The target is a flavodoxin-like domain-containing protein from Lactobacillaceae.

Target sequence: MPQTKTAVVYFSVSGRTQTAAEAVGRYLQLTPVRLKAKDPYPTTGFQQLVARTDAENEQRELPDFDPVDVSQVETLYLGFPTWYHQPPRLIQNFLTTTQLAGKTVVPFVTSASSRVTESLPYLKEWAEAGNFKIQDSFTANTPDEIATGLKDDFPL

Starting minibinder sequence: MKFPKSIKARMKLAKKEKNYLPGEEKKIAEKVLKLLDKGEWSKKEYKELVSSSKELIKRLADPEFRKKYSEKKDAIDAVLSMAKIILDLLIKN

Folding the sequences together gives this model.
Amino acid sequence: MPQTKTAVVYFSVSGRTQTAAEAVGRYLQLTPVRLKAKDPYPTTGFQQLVARTDAENEQRELPDFDPVDVSQVETLYLGFPTWYHQPPRLIQNFLTTTQLAGKTVVPFVTSASSRVTESLPYLKEWAEAGNFKIQDSFTANTPDEIATGLKDDFPL
Amino acid sequence: MKFPKSIKARMKLAKKEKNYLPGEEKKIAEKVLKLLDKGEWSKKEYKELVSSSKELIKRLADPEFRKKYSEKKDAIDAVLSMAKIILDLLIKN
């Protein structure tokens, strides 16, 4: 059976980025795969999430994750929230330790107000180091933004 | 509940820097910081924290506002940066 060459992977704590990833998956006719931290993030309170994410930054730790098989993937749509004006450190670990050389990554980010442009410098740095390409990233806070981003990213 | 050291430091900087903002933006920043200092919120207070943080970000990120108050860039940036970090963690992820 042929393997799909496009995949949707996402990291979400409380469902907002999951909802965005599901919309992307519907457009692409793909089932999104959740990137799971080995030590799950708290889902019940702002204070607990802040404590966990601040500790990650202060310790400069790259949180570990359950492996996702991308060996047959050529284009990876990668969804995540925006924390501290950048991608979550879990996403940094995924992008810097997964074998992505020669592949294309299409980031889609969620936020309250931040835009994907805040994350792009980090993503491009990791892409250069890992020999993969960042293509047509978009902010995915609303259905209209997702639809627009996918039309721009889905060239003929 | 107590915030971690790095968030407390950002709040402390914002508490100092908000004093350089114009009166209306200063008042919004004061409301946000006061709500954050409580650390525990009723449903009404949580909604007010979210809405006030959104308004503060909208005002401080506005290009015409930033042009008009360009000499206050550092104060605007400090308060804006704190508000964005807080709001991005407050909303569902």

All structures and binding effects here are computed predictions, which only experiments could confirm.

## Mutant 1: Met1 and Leu89

Would we miss a better binder by dropping the mutant with serine in place of Met1 and phenylalanine in place of Leu89? No, predicted binding declines sharply, and the starting design remains the reference for comparison.

In the reference, binder Met1 rests against target Gln47, while Leu89, on the binder's fifth helix, nestles among target Phe46, Leu49, Val50, Trp83 and Tyr84. The mutant cannot be placed reliably on the target. A rigid ring may fit this hydrophobic pocket poorly, but the two changes cannot be judged separately.

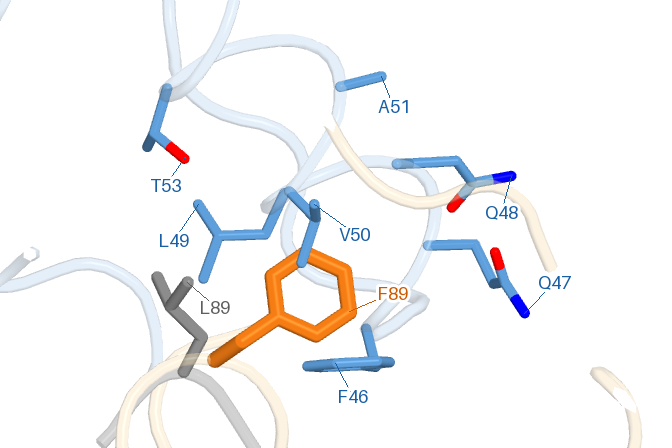
Phenylalanine (orange) in place of Leu89 (gray), overlaid on the reference pose, with target residues including Phe46, Leu49 and Val50 in blue. Dashes in these pictures mark polar contacts in a single prediction; the discussion ignores those that don't recur across predictions.

## Mutant 2: Leu89 and Leu90

Do threonine in place of Leu89 and tyrosine in place of Leu90 disrupt the binder's association with the target? Yes, association is predicted to suffer severely.

Both binder leucines touch target Phe46 in the reference, and no convincing complex emerges without them. Threonine is smaller and more polar than leucine, and tyrosine is bulkier, so either could spoil the fit against this greasy surface.

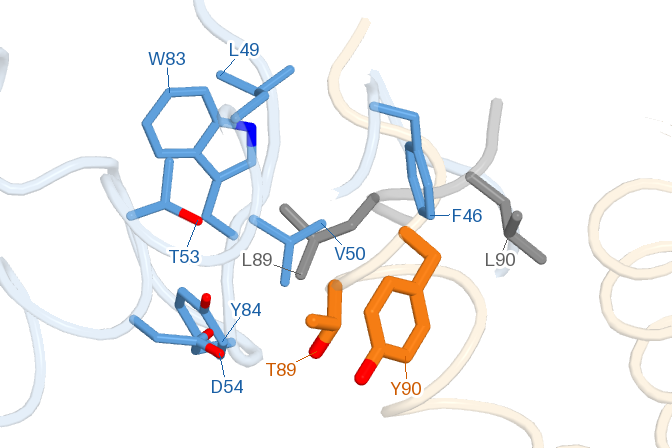
Threonine in place of Leu89 and tyrosine in place of Leu90, near target Phe46, Trp83 and Tyr84.

## Mutant 3: Ile57 and Ile91

Would tyrosine in place of Ile57 and tryptophan in place of Ile91 hurt how this binder sticks? Yes, they are predicted to hurt badly.

Ile57, on the binder's third helix, only grazes target Ser113, while binder Ile91 lies against target Arg16, Ser111 and Ala112. The mutant has no dependable bound arrangement. Crowding by either aromatic side chain is a plausible cause.

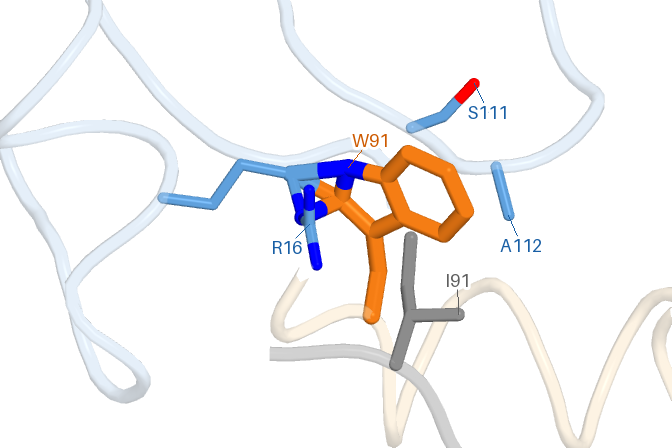
Tryptophan in place of Ile91, beside target Arg16, Ser111 and Ala112.

## Mutant 4: Ile86 and Leu87

Is a binder with aspartate in place of Ile86 and valine in place of Leu87 an upgrade over the reference? No, it is a steep downgrade in predicted binding.

In the reference, binder Ile86 meets target Phe46 and binder Leu87 meets target Ala112. How the mutant would sit is uncertain. Aspartate may bring a charge too near a hydrophobic ring, while valine has less reach than leucine and is less suited to a helix.

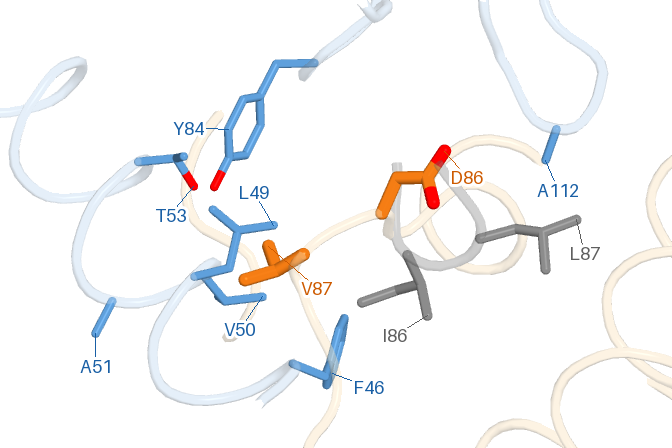
Aspartate in place of Ile86 and valine in place of Leu87, overlaid on the reference pose near target Phe46, Tyr84 and Ala112.

## Mutant 5: Ile7 and Ile91

Would we miss a better binder by dropping the mutant with leucine in place of Ile7 and threonine in place of Ile91? Yes, keep it: it is predicted to bind far better. Both changes carry forward into the new reference.

On the binder's first helix, Leu7 keeps isoleucine's contact with target Val50, reaches target Tyr84 and adds a backbone hydrogen bond to target Asp54. Binder Thr91 only brushes target Arg16 and Ala112, where isoleucine packed more closely.

The binder's opening loop also trades contacts. Its Lys5 now meets target Asn57, and its Ser6 touches target Asp54 and hydrogen-bonds to target Glu58. Meanwhile, its Phe3 leaves target Phe46, and its Pro4 leaves target Val50 and Asp54. Leucine's different branching may seat this region better, but neither change can take the credit alone.

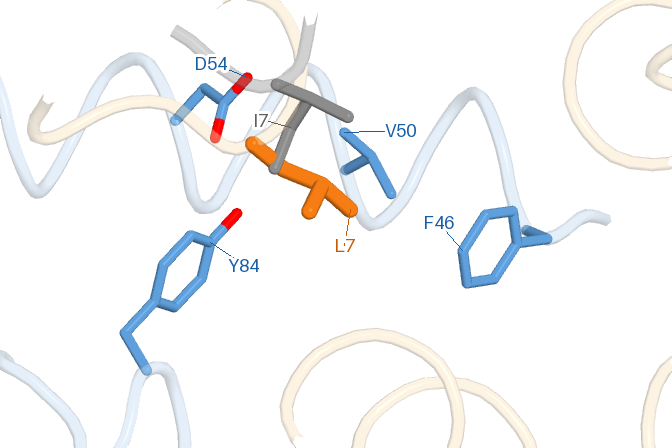
Leucine in place of Ile7, among target Phe46, Val50, Asp54 and Tyr84.

## Mutant 6: Asp88

Does isoleucine in place of Asp88 disrupt the binder's association? Yes, the computed disruption is severe.

From the binder's fifth helix, Asp88 leans on target Ser111 and hydrogen-bonds to the backbone of target Ala112. Isoleucine's hydrocarbon side chain cannot make that bond, which may be why the mutant finds no clear position on the target.

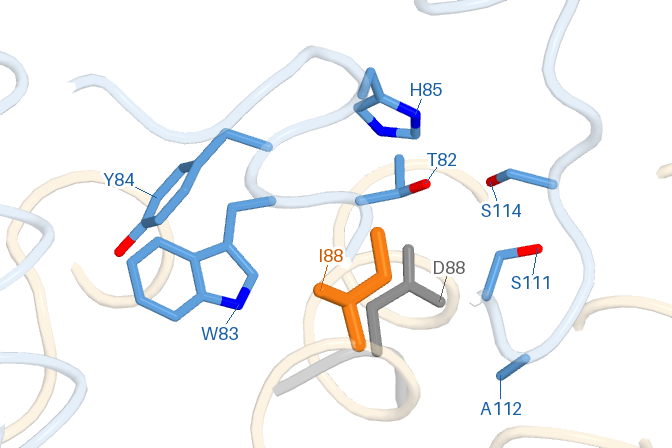
Isoleucine in place of Asp88, overlaid on the reference pose near target Ser111, Ala112 and Ser114.

## Mutant 7: Ile86 and Leu90

Would lysine in place of Ile86 and proline in place of Leu90 hurt the binder's grip? Yes, it is expected to weaken greatly.

Both original side chains lie against target Phe46, and the mutant yields no trustworthy complex. Lysine brings charge to a nonpolar contact, and proline tends to break helices. Either could be responsible.

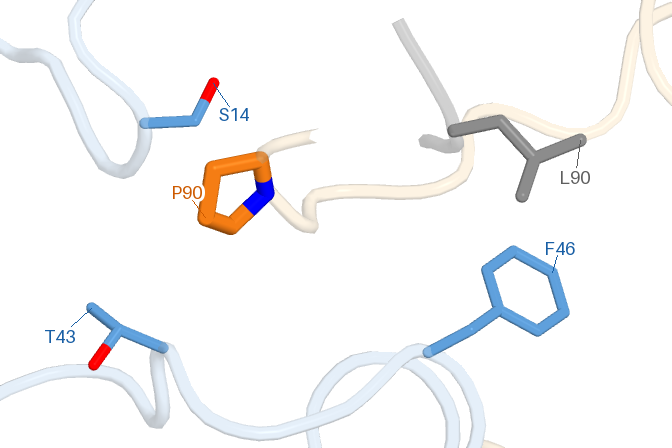
Proline in place of Leu90, overlaid on the reference pose with target Ser14, Thr43 and Phe46.

## Mutant 8: Asn93

Is leucine in place of the binder's Asn93 an upgrade? No, it is modelled as a major downgrade.

Asn93 ends the binder chain. Its backbone hydrogen-bonds to target Ser12, Val13, Ser14 and Thr17, and its side chain to target Trp83. Leucine loses this network and simply rests on target Arg16. Neighbouring binder Lys92 also loses its backbone bond to target Thr110. The small polar side chain seems to hold the whole tail in position for bonding.

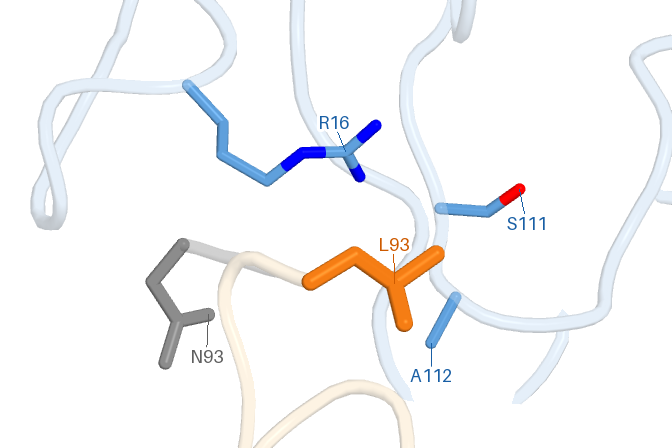
Leucine in place of Asn93, with the reference binder overlaid on the mutant's pose near target Arg16, Ser111 and Ala112.

## Mutant 9: Lys5 and Leu89

Would discarding the mutant with serine in place of Lys5 and tryptophan in place of Leu89 cost us a better binder? No, let it go: predicted binding falls steeply.

In the reference, binder Lys5 touches target Asn57, and binder Leu89 sits among target Phe46, Leu49, Trp83 and Tyr84. The mutant's placement is unresolved. As with phenylalanine, a ring may be too bulky for the pocket, though again a second change clouds the comparison.

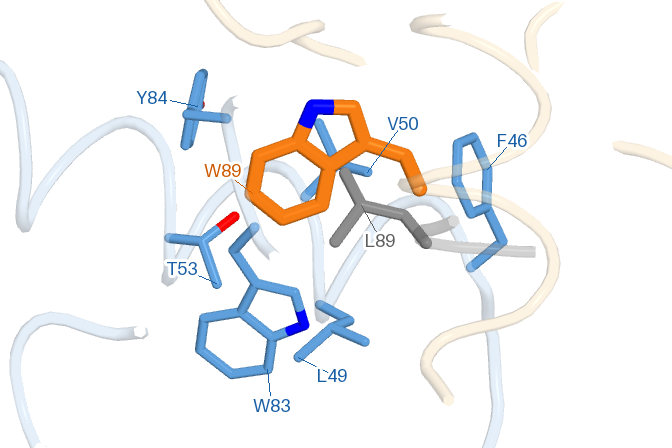
Tryptophan in place of Leu89, with target Phe46, Leu49, Trp83 and Tyr84.

## Mutant 10: Ile85

Does serine in place of Ile85 disrupt the binder's association? Yes, predicted association is far weaker.

Ile85, on the binder's fifth helix, spans the rings of target Tyr84 and His85. Serine reaches only the tyrosine, and a new contact between binder Leu7 and target Phe46 does not compensate. These rings appear to need a larger nonpolar partner.

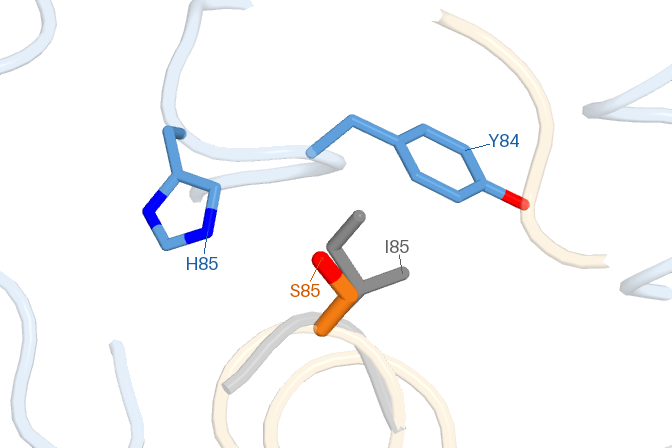
Serine in place of Ile85, beside target Tyr84 and His85.

## Mutant 11: Lys5 and Thr91

Would alanine in place of Lys5 and tyrosine in place of Thr91 hurt how the binder sticks? Yes, they are predicted to hurt.

Binder Ala5 still touches target Asn57 and adds a backbone hydrogen bond to it. Binder Tyr91 presses on target Ala112, which threonine only skimmed, and binder Asp88 gains hydrogen bonds to target Ser113. However, binder Leu7 leaves target Tyr84, and binder Lys92 loses its bond to target Thr110. The losses may outweigh the gains, though either change could be behind them.

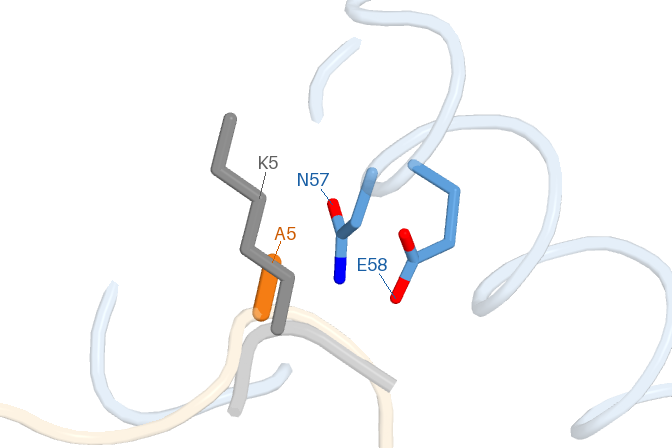
Alanine in place of Lys5, near target Asn57 and Glu58.

## Mutant 12: Leu89

Is valine in place of the binder's Leu89 an upgrade? No, predicted binding takes a step down.

Valine keeps the contacts with target Leu49, Trp83 and Tyr84 but trades target Phe46 for Val50. Farther away, binder Leu7 loses target Val50 and Tyr84. The shorter side chain probably fills the pocket less well, so being hydrophobic seems insufficient here.

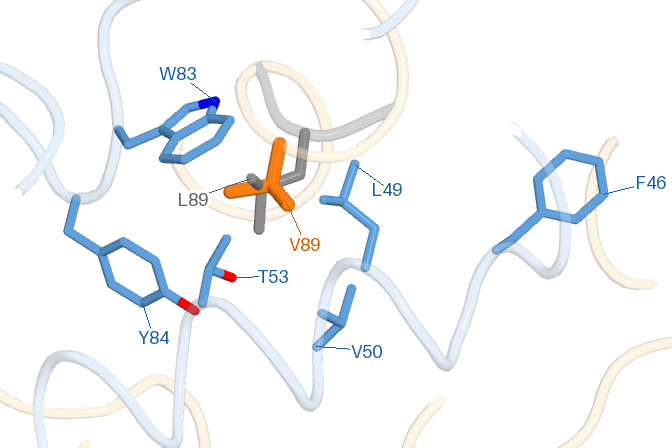
Valine in place of Leu89, among target Phe46, Leu49, Val50, Trp83 and Tyr84.

## Mutant 13: Lys84

If we drop the mutant with leucine in place of Lys84, do we miss a better binder? No, computed binding declines drastically.

Lys84, on the binder's fifth helix, lies along target His85 and forms a salt bridge with target Glu118. With leucine, no reliable binding mode appears. Leucine can mimic lysine's hydrocarbon stem but lacks its charged tip, suggesting that the salt bridge matters.

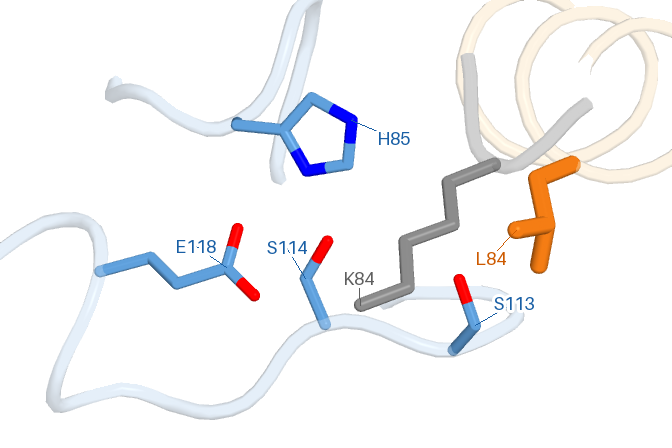
Leucine in place of Lys84, near target His85 and Glu118.

## Mutant 14: Lys92

Does alanine in place of Lys92 disrupt the binder's association? No, it is predicted to promote association, and this mutant becomes the reference.

In the binder's tail, Lys92 touches target Arg16, Ser111 and Ala112, bringing its positive charge close to the arginine's. Alanine keeps the contact with target Ser111 and the backbone hydrogen bond to target Thr110. The gain likely comes from removing repulsion while preserving that bond.

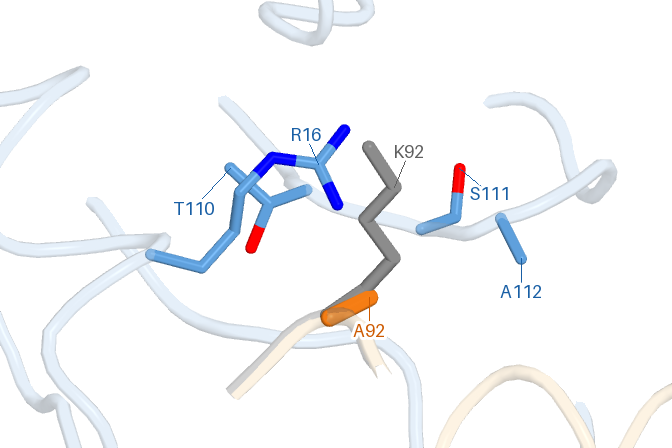
Alanine in place of Lys92, with target Arg16, Thr110, Ser111 and Ala112.

## Mutant 15: Ile85

Would lysine in place of Ile85 hurt the binder's hold? Yes, the predicted loss is large.

Of isoleucine's partners, lysine keeps target His85 but loses target Tyr84. Binder Ser81 also loses its hydrogen bonds to that histidine, and new backbone bonds elsewhere do not make up the difference. Like serine, lysine suggests that this position needs a nonpolar side chain covering both rings.

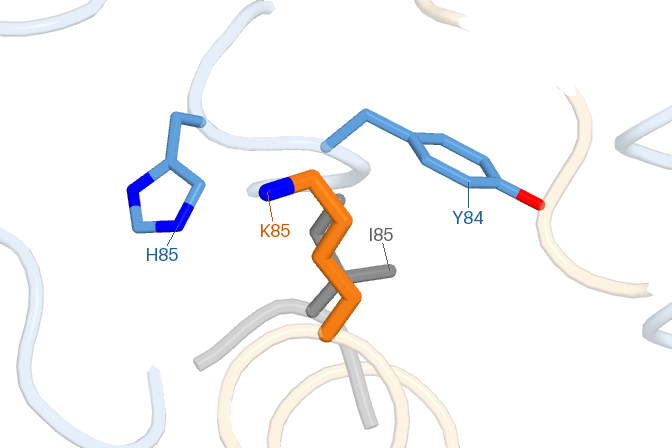
Lysine in place of Ile85, beside target Tyr84 and His85.

## Mutant 16: Lys5 and Ile57

Is a binder with histidine in place of Lys5 and glutamine in place of Ile57 an upgrade? No, it is a sideways move in predicted binding, and neither change is kept.

Binder His5 only grazes target Asn57 and Tyr84, whereas lysine packed against the asparagine. Binder Gln57 meets target Ser113 more fully than isoleucine did. Both positions may tolerate these side chains, or their effects may cancel.

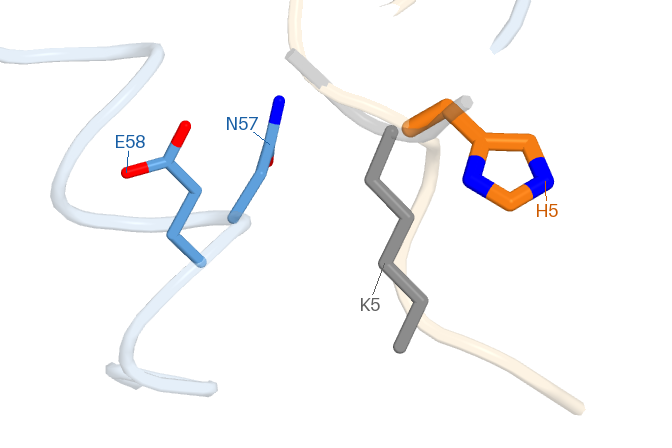
Histidine in place of Lys5, near target Asn57 and Glu58.

## Mutant 17: Ile86

Would discarding the mutant with alanine in place of Ile86 cost us a better binder? Yes, keep it: predicted binding improves, and it becomes the reference.

By this stage binder Ile86 only skims target Phe46, and alanine does the same. Binder Leu7 loses target Tyr84, binder Leu89 loses target Phe46, and binder Lys5 nears the like-charged target Arg60, so the contacts do not explain the gain. Alanine's strong preference for helices may steady the binder's fifth helix.

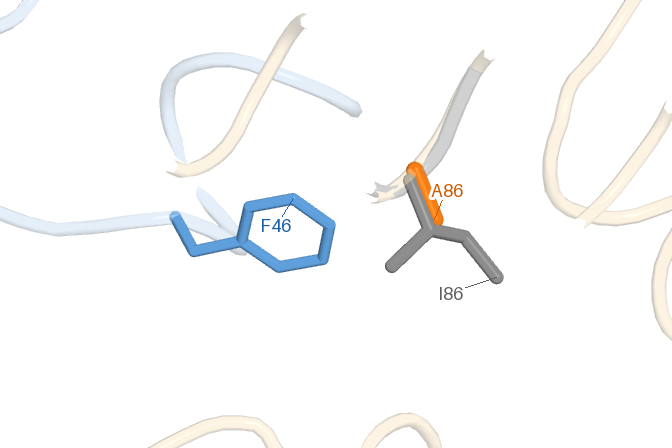
Alanine in place of Ile86, beside target Phe46.

## Mutant 18: Ser6

Does histidine in place of Ser6 disrupt the binder's association? Yes, modelled association weakens, so serine stays.

From the binder's opening loop, either residue touches target Asp54 and Glu58 and hydrogen-bonds to the glutamate. The mutant even gains hydrophobic contacts through binder Leu7 and Leu89, so the contacts leave this decline unexplained.

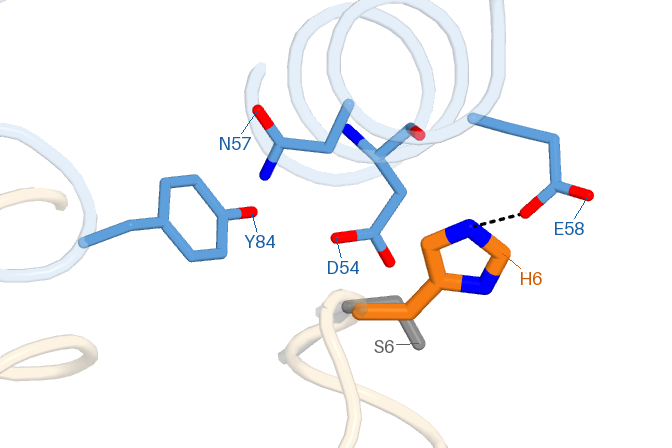
Histidine in place of Ser6, with target Asp54, Asn57, Glu58 and Tyr84.

## What the target wants

The best design overall is mutant 17, predicted to bind far better than the start, with a confidently modelled interface. It carries leucine in place of Ile7, alanine in place of Ile86, threonine in place of Ile91 and alanine in place of Lys92.

Final sequence: MKFPKSLKARMKLAKKEKNYLPGEEKKIAEKVLKLLDKGEWSKKEYKELVSSSKELIKRLADPEFRKKYSEKKDAIDAVLSMAKIALDLLTAN

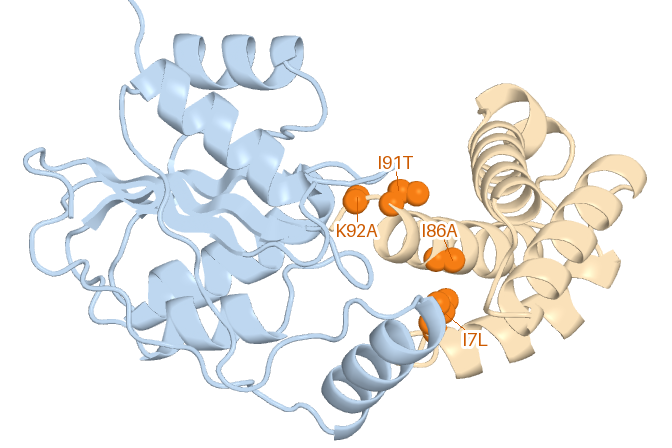
The final complex, with the target pale blue, the binder pale orange and side chains that differ from the start as orange spheres.

The predictions favor an interface carried by the binder's fifth helix and tail. Its nonpolar anchors are Ile85, across target Tyr84 and His85, and Leu89, against target Trp83 and Tyr84. Its polar anchors are Lys84, paired with target Glu118; Asp88, bonded to target Ser114 and the backbone of target Ala112; and Asn93, bonded to target Trp83 and the loop from Ser12 to Ser14.

Around these, the predictions favor alanine at binder positions 86 and 92, and serine at position 6, facing target Glu58. Binder Leu7 and Thr91 are favored as a pair.

They argue against stripping the charge or hydrogen bonding from the polar anchors, making binder position 85 polar, shortening position 89, or placing a positive charge beside target Arg16. Aromatic rings at binder positions 89 to 91, charge at 86 and proline at 90 also look risky, although each appears only alongside another change.